Sequence changes in a minibinder directed at phosphopantetheine adenylyltransferase

The target is phosphopantetheine adenylyltransferase from Limosilactobacillus reuteri subsp. reuteri.

Target sequence: MKVAVFPGSFDPLTLGHLDLIKRGSALFDQLAVAVMTNESKNPLFTVEERVAQIKEAVSGLDNVSVITTEGLTVDLMNRIGADYLMRGLRNTTDFQYERDIAAMNNFLDDQCETVFFLAKPEYQHLSSSLLKEVTSAGGDISAYLPANINEALKKRLMEREMLRVKKDNEKAR

Starting binder sequence: MSVAERYLKLIEKIEKMSGAEKREAQKAVMRSLLADAQSGKVSKEDNRILGKILQNLHQDIFDDWF

In silico complex, binder last:
Amino acid sequence: MKVAVFPGSFDPLTLGHLDLIKRGSALFDQLAVAVMTNESKNPLFTVEERVAQIKEAVSGLDNVSVITTEGLTVDLMNRIGADYLMRGLRNTTDFQYERDIAAMNNFLDDQCETVFFLAKPEYQHLSSSLLKEVTSAGGDISAYLPANINEALKKRLMEREMLRVKKDNEKAR
Amino acid sequence: MSVAERYLKLIEKIEKMSGAEKREAQKAVMRSLLADAQSGKVSKEDNRILGKILQNLHQDIFDDWF
């Protein structure tokens, strides 16, 4: 049985991530999408929100599960019986660092096999920081996100705008 | 001072940096850390510390990209 883990922040989950998950679900017998709990200082969505969003986006894939992780990836893999670590590569810069992480993980646990999927060309320029920057400038990123996450993003942006307006009104007093 | 202790102190210094300087320092640590871990001069327990440092640096860098 081939069991793989796909770790990431997924803040937000993109169509680039979903493409990799679909391809991984076809290659492996089981795929665990592992949401990292130790993320950047300013997440767009909470860990719980991201887990729910991903579960909905992958609900048609019966061999895909969604879990959380906070420790070493190799420890998670041992805990769930996964021998494969799935990662995406967007460009040659990604490969340079992903190779080093893969080497370290294999050094820590020689049963850890890292498998790379090349990102489709239309997703190679995506990053969480770019998407957050475009969104904060009023840009539209809906073409890169699953439908449910577009709805969640719209709601989150409205909440942040309402908080900003409230804060500005309090300062004007 | 052990290899793991030296890297932990480097991470503390890097956390006080910002912008491109921080990013370049993080990349430099990632390059040297793997070589030191594989040197055969670091205990199993300390290699797990080095592994966690490398994983955290990688996550921080790649959260900007994916």

All structures and effects on binding described here come from computation rather than experiment.

1. The first design makes the changes M30E+D63N in the starting binder, where M30 rests against target Y97 and D63 hydrogen-bonds to target S9 and S128. Predicted affinity falls, so the starting binder remains the parent sequence, on which the next design is built. E30 still meets target Y97 but lies close to target D100, while N63 bonds to target S129 instead. Repulsion between the carboxylates and the altered hydrogen bonding are both plausible costs.

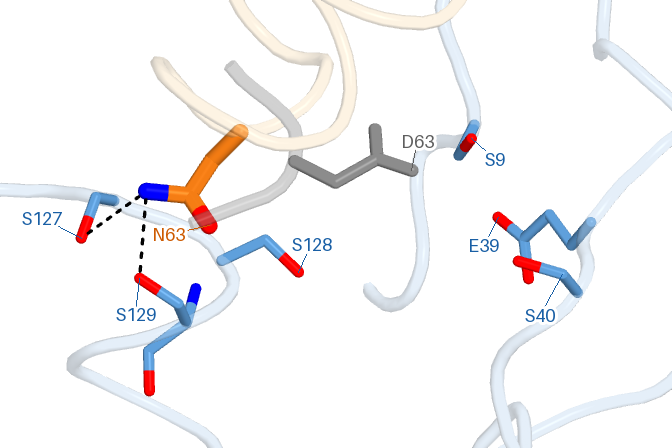
D63N beside target S9, S127, S128 and S129, with the old side chain in gray, the new one in orange and target residues in blue. These views use one predicted model apiece and draw its polar contacts as dashes; the text goes by what most predictions agree on, which may be fewer bonds.

2. Q38N+R48H+D64L alters three polar residues: Q38 contacts target F107, R48 lies on target L72 and forms a salt bridge with target D75, and the D64 backbone hydrogen-bonds to target S127 and S129. The combination is predicted to destabilize the complex severely and is discarded. N38 has no stable partner, H48 retains only the nonpolar contact, and L64 moves against target R90. Histidine is probably too short and too weakly charged to replace the arginine, although all three positions lose interactions.

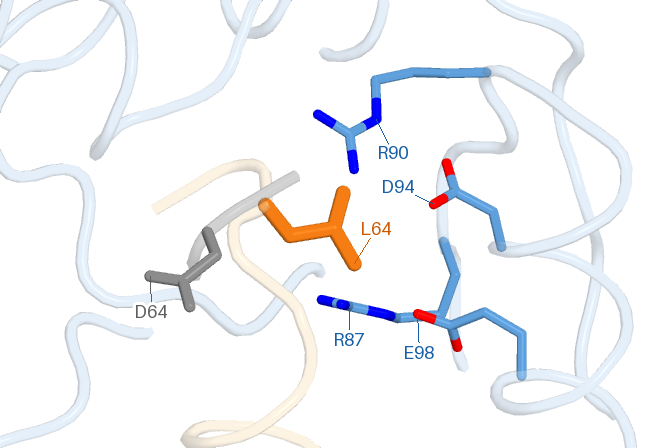
D64L near target R87, R90, D94 and E98, with the old binder superimposed on the new pose.

3. In the parent sequence, A37 touches target M104, Q59 touches target M36, and F62 lies against target D94 and Y97. With A37Y+Q59L+F62M, predicted affinity falls. The new residues keep those partners, with Y37 adding target F107 and L59 target G8, but the binder shifts and its K27, L34 and Q38 lose packing contacts. The bulky tyrosine may push the second helix out of place.

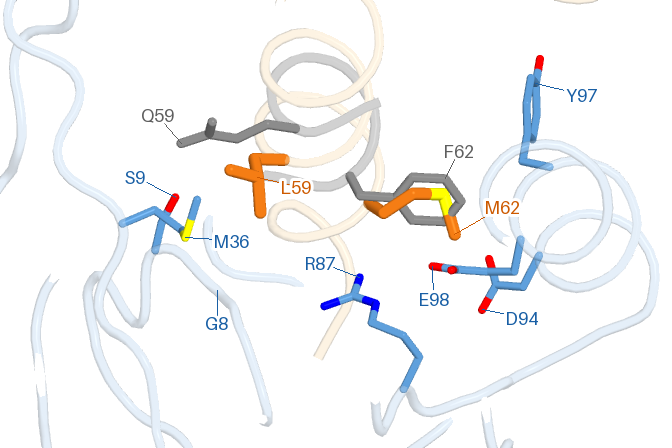
F62M and Q59L among target G8, M36, D94 and Y97.

4. G51V+F62E+W65Q replaces a glycine that grazes target L72, M104 and L108, along with two aromatics: F62, on target D94 and Y97, and W65, on target R90, T93 and D94. This design is predicted to diminish binding. V51 packs against the glycine's neighbors, and the Q65 backbone bonds to target R90. E62 forms a salt bridge with target R87 but also approaches target E98, so the charge may be a poor exchange for aromatic packing.

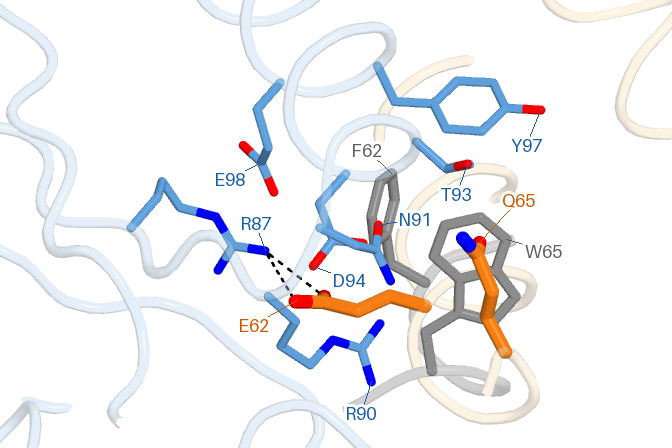
W65Q and F62E with target R87, R90, D94, Y97 and E98.

5. K27L+D63G changes a lysine lying against target Y97 and the aspartate bonded to target S9 and S128. Predicted affinity is about the same, and the parent sequence is retained. L27 preserves the contact with target Y97, whereas G63 only brushes target S9. The lysine probably contributes through its aliphatic stem, and the hydrogen bonds of D63 appear dispensable in this pairing.

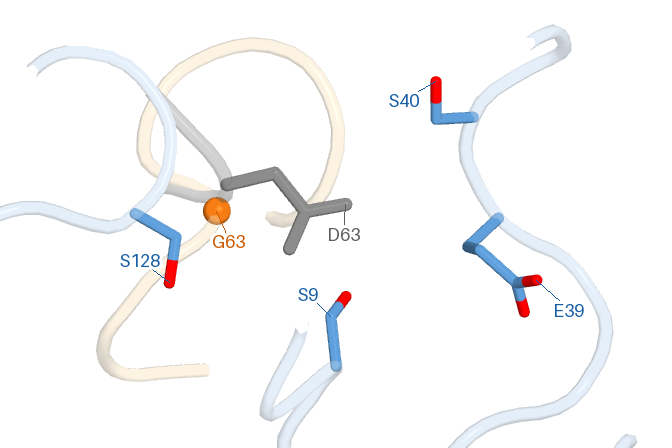
D63G alongside target S9, E39, S40 and S128.

6. Q38I+L50P+Q59N affects glutamines that contact target F107 and M36, respectively, and a leucine at the edge of target M104. Predicted affinity falls sharply. The binder cannot be placed reliably on the target, so no new contacts can be assigned. Proline lacks a backbone amide hydrogen and could disrupt the binder's third helix at position 50, though that change is not tested alone.

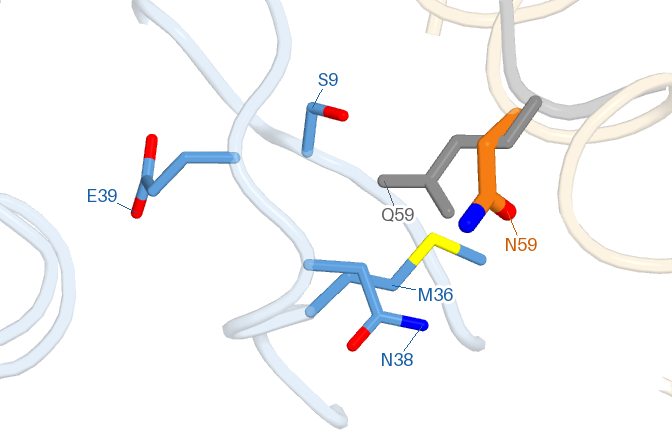
Q59N with target S9, M36, N38 and E39.

7. L33A+L54Y changes two leucines: L33 has no consistent target contact, and L54 sits against target I101 and M104. The pair is predicted to stabilize the complex, and this design becomes the parent sequence. Y54 keeps both partners and extends to target D100, while A33 lightly touches target M104. Binder A37 takes over from Q38 on target F107, and binder M30 leaves target Y97. The ring plausibly covers more of the target helix, perhaps with room provided by the smaller alanine.

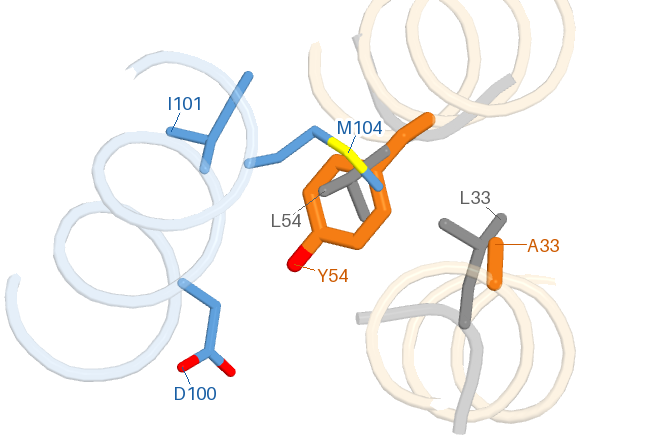
L54Y and L33A beside target D100, I101 and M104.

8. N56D+W65L is made in the new parent sequence, where N56 hydrogen-bonds to target N38 and W65 contacts target G88, R90 and D94, with a hydrogen bond to the last. Predicted binding hardly moves, and neither change is kept. D56 loses its partner, while L65 stays on target G88 and R90 and bonds through its backbone to target H17. Rearrangement of the binder's terminal loop may offset the losses.

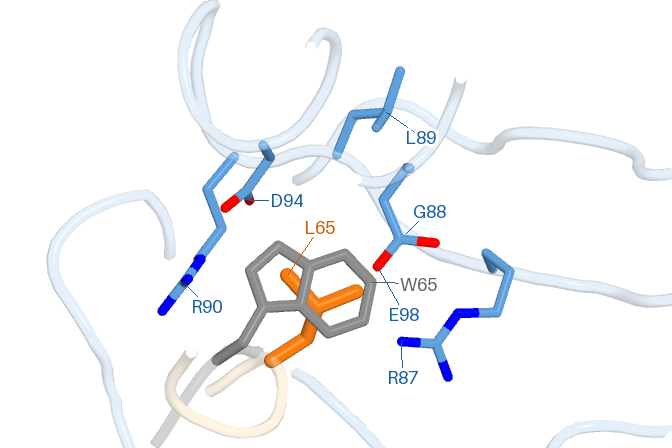
W65L among target R87, G88, R90 and D94.

9. N47L+H58F+Q59N runs along the third helix. Beforehand, N47 touches target F107, H58 lies on target Y97 and I101 and bonds to target E98, and Q59 contacts target M36 and bonds to target S9. The changes are predicted to boost binding, and all three enter the parent sequence. L47 now meets target L108, F58 and N59 keep the earlier packing without the hydrogen bonds, and binder L34 and Q38 gain target F107. A closer match to this largely nonpolar surface is a likely explanation, but the individual contributions are unresolved.

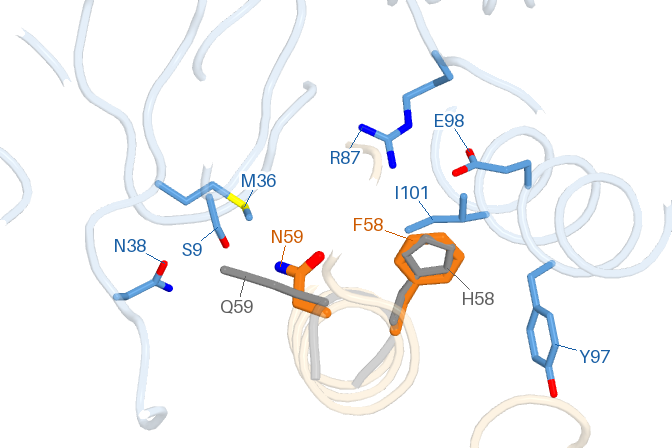
H58F and Q59N with target S9, M36, Y97, E98 and I101.

10. N56D+D63G replaces residues that now only skim target N38 and S9, respectively. Predicted affinity holds roughly level, leaving the parent sequence in place. Neither new residue makes a lasting contact, although binder K52 gains one with target G71. Both positions seem peripheral, in agreement with designs 5 and 8.

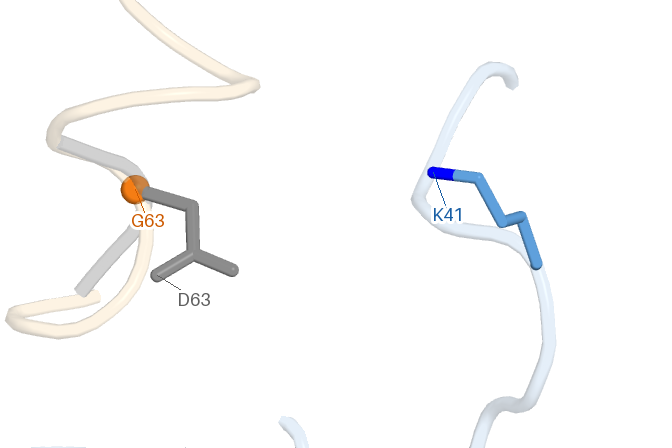
D63G shown with target K41.

11. F62Y+D64E+F66W enlarges three loop residues. F62 rests on target Y97, D64 is loosely associated with target R90 and S127 to S129, and F66 has no settled partner. The predicted stability of the complex is essentially unchanged, and the design is set aside. Y62 hydrogen-bonds to target D94 and E98, E64 pairs backbones with target S128, and W66 reaches target H17, L20, G88 and R90. The cost of ordering and desolvating a loop may cancel these additions.

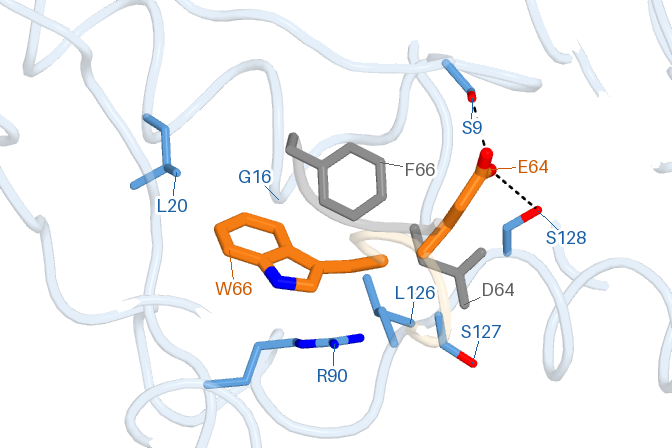
F66W and D64E near target L20, R90 and S128, with the old binder overlaid on the new pose.

12. In G51Y+W65Q, the original glycine lies just within reach of target L72, M104 and L108, and the tryptophan leans on target R90. A large fall in predicted affinity follows. Y51 packs against the glycine's neighbors, and Q65 bonds to target H17, G88 and D94. However, binder A37 loses target M104, Y54 loses target D100, and Q55 loses its bond to the target T73 backbone. A ring at position 51 probably wedges the surfaces apart, although design 4, which also enlarges G51, shares W65Q as well.

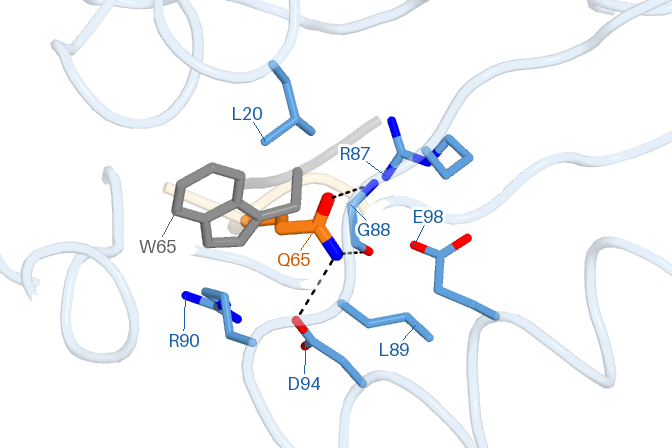
W65Q amid target R87, G88, R90 and D94.

13. L34N+D60L+F66Q changes a leucine nestled among target D100, A103, M104 and F107, an aspartate grazing target K41, and the unengaged terminal phenylalanine. Together these are predicted to destabilize the complex. N34 makes only glancing contacts and L60 remains marginal, while the Q66 backbone bonds to target H17 and S128. Loss of hydrophobic packing at position 34 is the most likely cause.

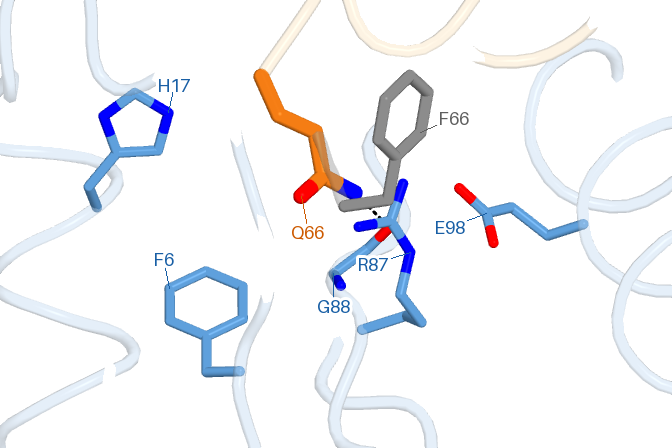
F66Q near target F6, H17, R87 and G88, with the old binder aligned to the new pose.

14. Q55D+D63S+F66R involves a glutamine that hydrogen-bonds to the backbone of target G71 and T73 and to the T73 side chain. D63 merely brushes target S9, and F66 has no regular contact. The design is predicted to diminish binding greatly. D55 loses those bonds, S63 skims target S128, and R66 contacts target H17 and R87. Aspartate is shorter than glutamine and lacks its side-chain donor, which could explain much of the loss.

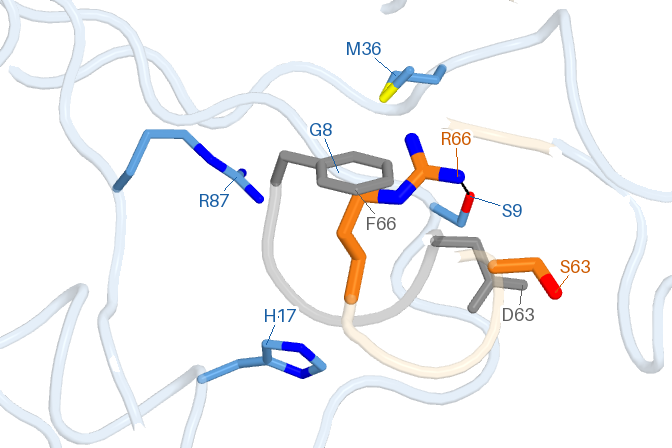
F66R and D63S with target S9, H17 and R87, the old binder being superimposed on the new pose.

15. F58Y+W65L adds a hydroxyl to the ring lying on target Y97 and I101 and shrinks the residue on target R90. There is no appreciable shift in predicted affinity, so the parent sequence stands. Y58 keeps its packing and bonds to target E98, and L65 contacts target H17, G88 and R90. The new hydrogen bond at position 58 may do little more than replace bonds to water.

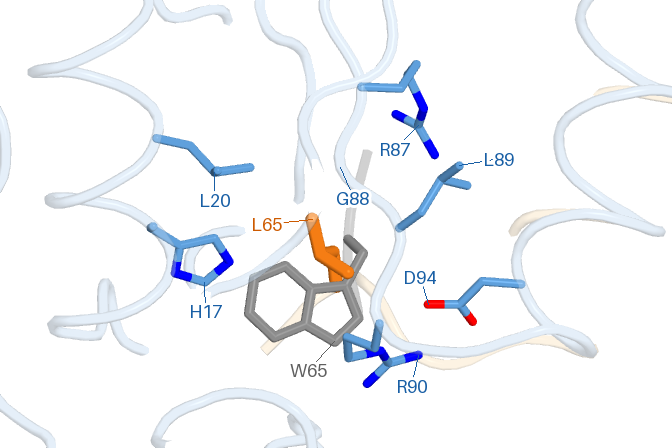
W65L beside target H17, G88, R90 and D94.

16. A37Y+L47R alters an alanine set against target M104 and F107 and a leucine against target L108. Predicted affinity falls. Y37 keeps the same partners, but R47 scarcely reaches target L108, and binder L34 loses target M104. That last loss also accompanies A37Y in design 3, suggesting crowding, and the charged arginine probably suits its nonpolar site poorly.

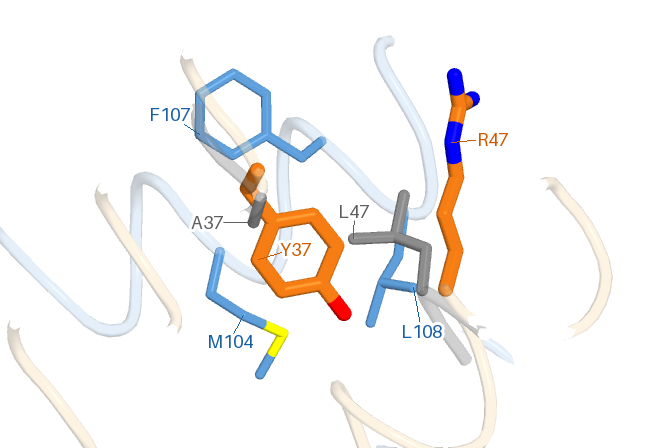
A37Y and L47R facing target M104, F107 and L108.

17. Q26K+F58Y+W65R combines a position without stable target contact, the ring on target Y97 and I101, and the tryptophan on target R90. The complex is predicted to be about as stable as before, and the changes are not adopted. K26 stays unengaged, and Y58 again bonds to target E98. R65 forms salt bridges with target D94 and E98 but sits near target R87 and R90, so attraction and repulsion may balance.

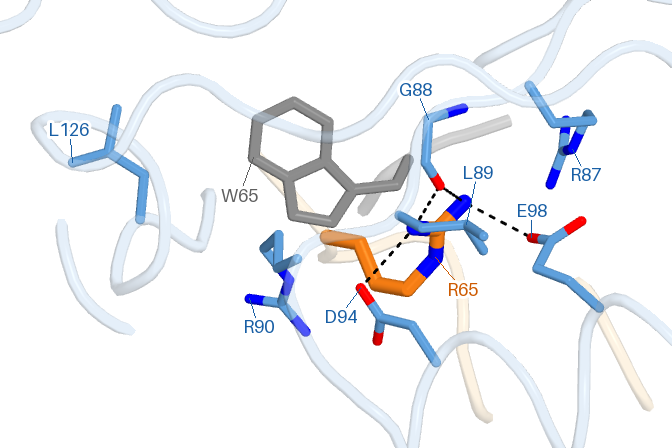
W65R among target R87, R90, D94 and E98.

18. A37Q+W65D places polar side chains where alanine meets target M104 and F107 and tryptophan meets target R90. Predicted affinity falls steeply. Q37 adds a bond to the target M104 backbone, but binder L34 loses target M104 and F107, and Q38 also leaves target F107. D65 makes only faint contacts. Crowding at position 37 again seems likely, possibly compounded by weaker contact from the loop.

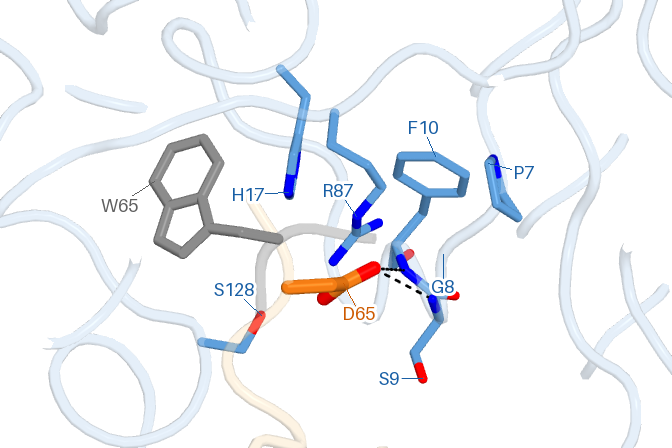
W65D near target S9, H17, R87 and S128.

19. L34I+F58Y changes the leucine contacting target D100, A103, M104 and F107 and the phenylalanine on target Y97 and I101. The pair is predicted to diminish binding and is not retained. I34 reaches only target D100 and M104, while Y58 keeps its partners and adds target E98. Because F58Y is tolerated in designs 15 and 17, the different branching of isoleucine is the more probable cause.

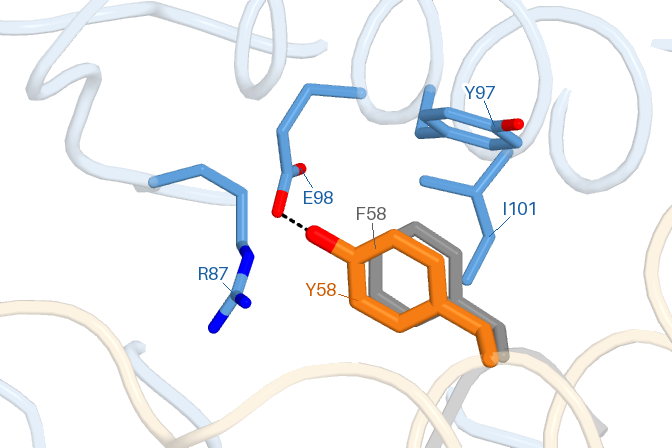
F58Y with target R87, Y97, E98 and I101.

The best sequence overall is that of design 9, which carries L33A+N47L+L54Y+H58F+Q59N. Its interface is modelled with confidence, and its predicted affinity is far above that of the starting binder.

Final binder sequence: MSVAERYLKLIEKIEKMSGAEKREAQKAVMRSALADAQSGKVSKEDLRILGKIYQNLFNDIFDDWF

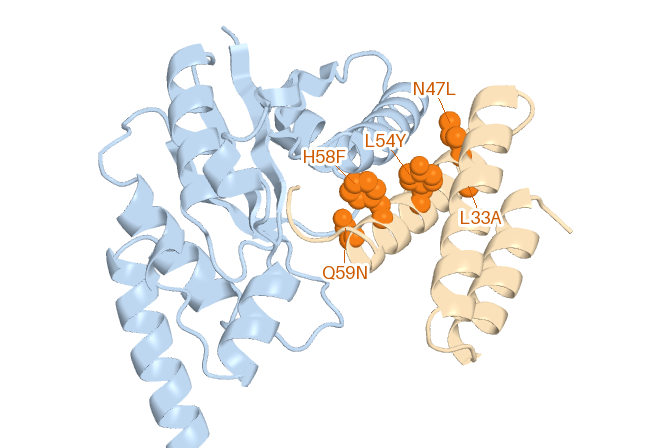
The final complex, with the target in pale blue, the binder in pale orange and side chains that differ from the start as orange spheres.

The predictions favor a binder that covers the target surface from Y97 to L108 with closely fitting, mostly nonpolar side chains. On the binder, this means leucine at 34 and 47, tyrosine at 54, and phenylalanine or tyrosine at 58, although the gains arise from grouped changes. Small residues, A37 and G51, appear to let these side chains seat properly. Beside this patch, the favored polar anchors are binder Q55, hydrogen-bonded to target G71 and T73, and binder R48, paired with target D75.

The predictions weigh against designs with bulk at binder positions 37 or 51, a polar or beta-branched residue at 34, shorter side chains at 48 or 55, proline in the third helix, or acidic groups beside target E98 and D100. The binder's terminal loop accepts several substitutions, but extra contacts there bring no clear predicted gain, so preserving the fit of the helices takes priority.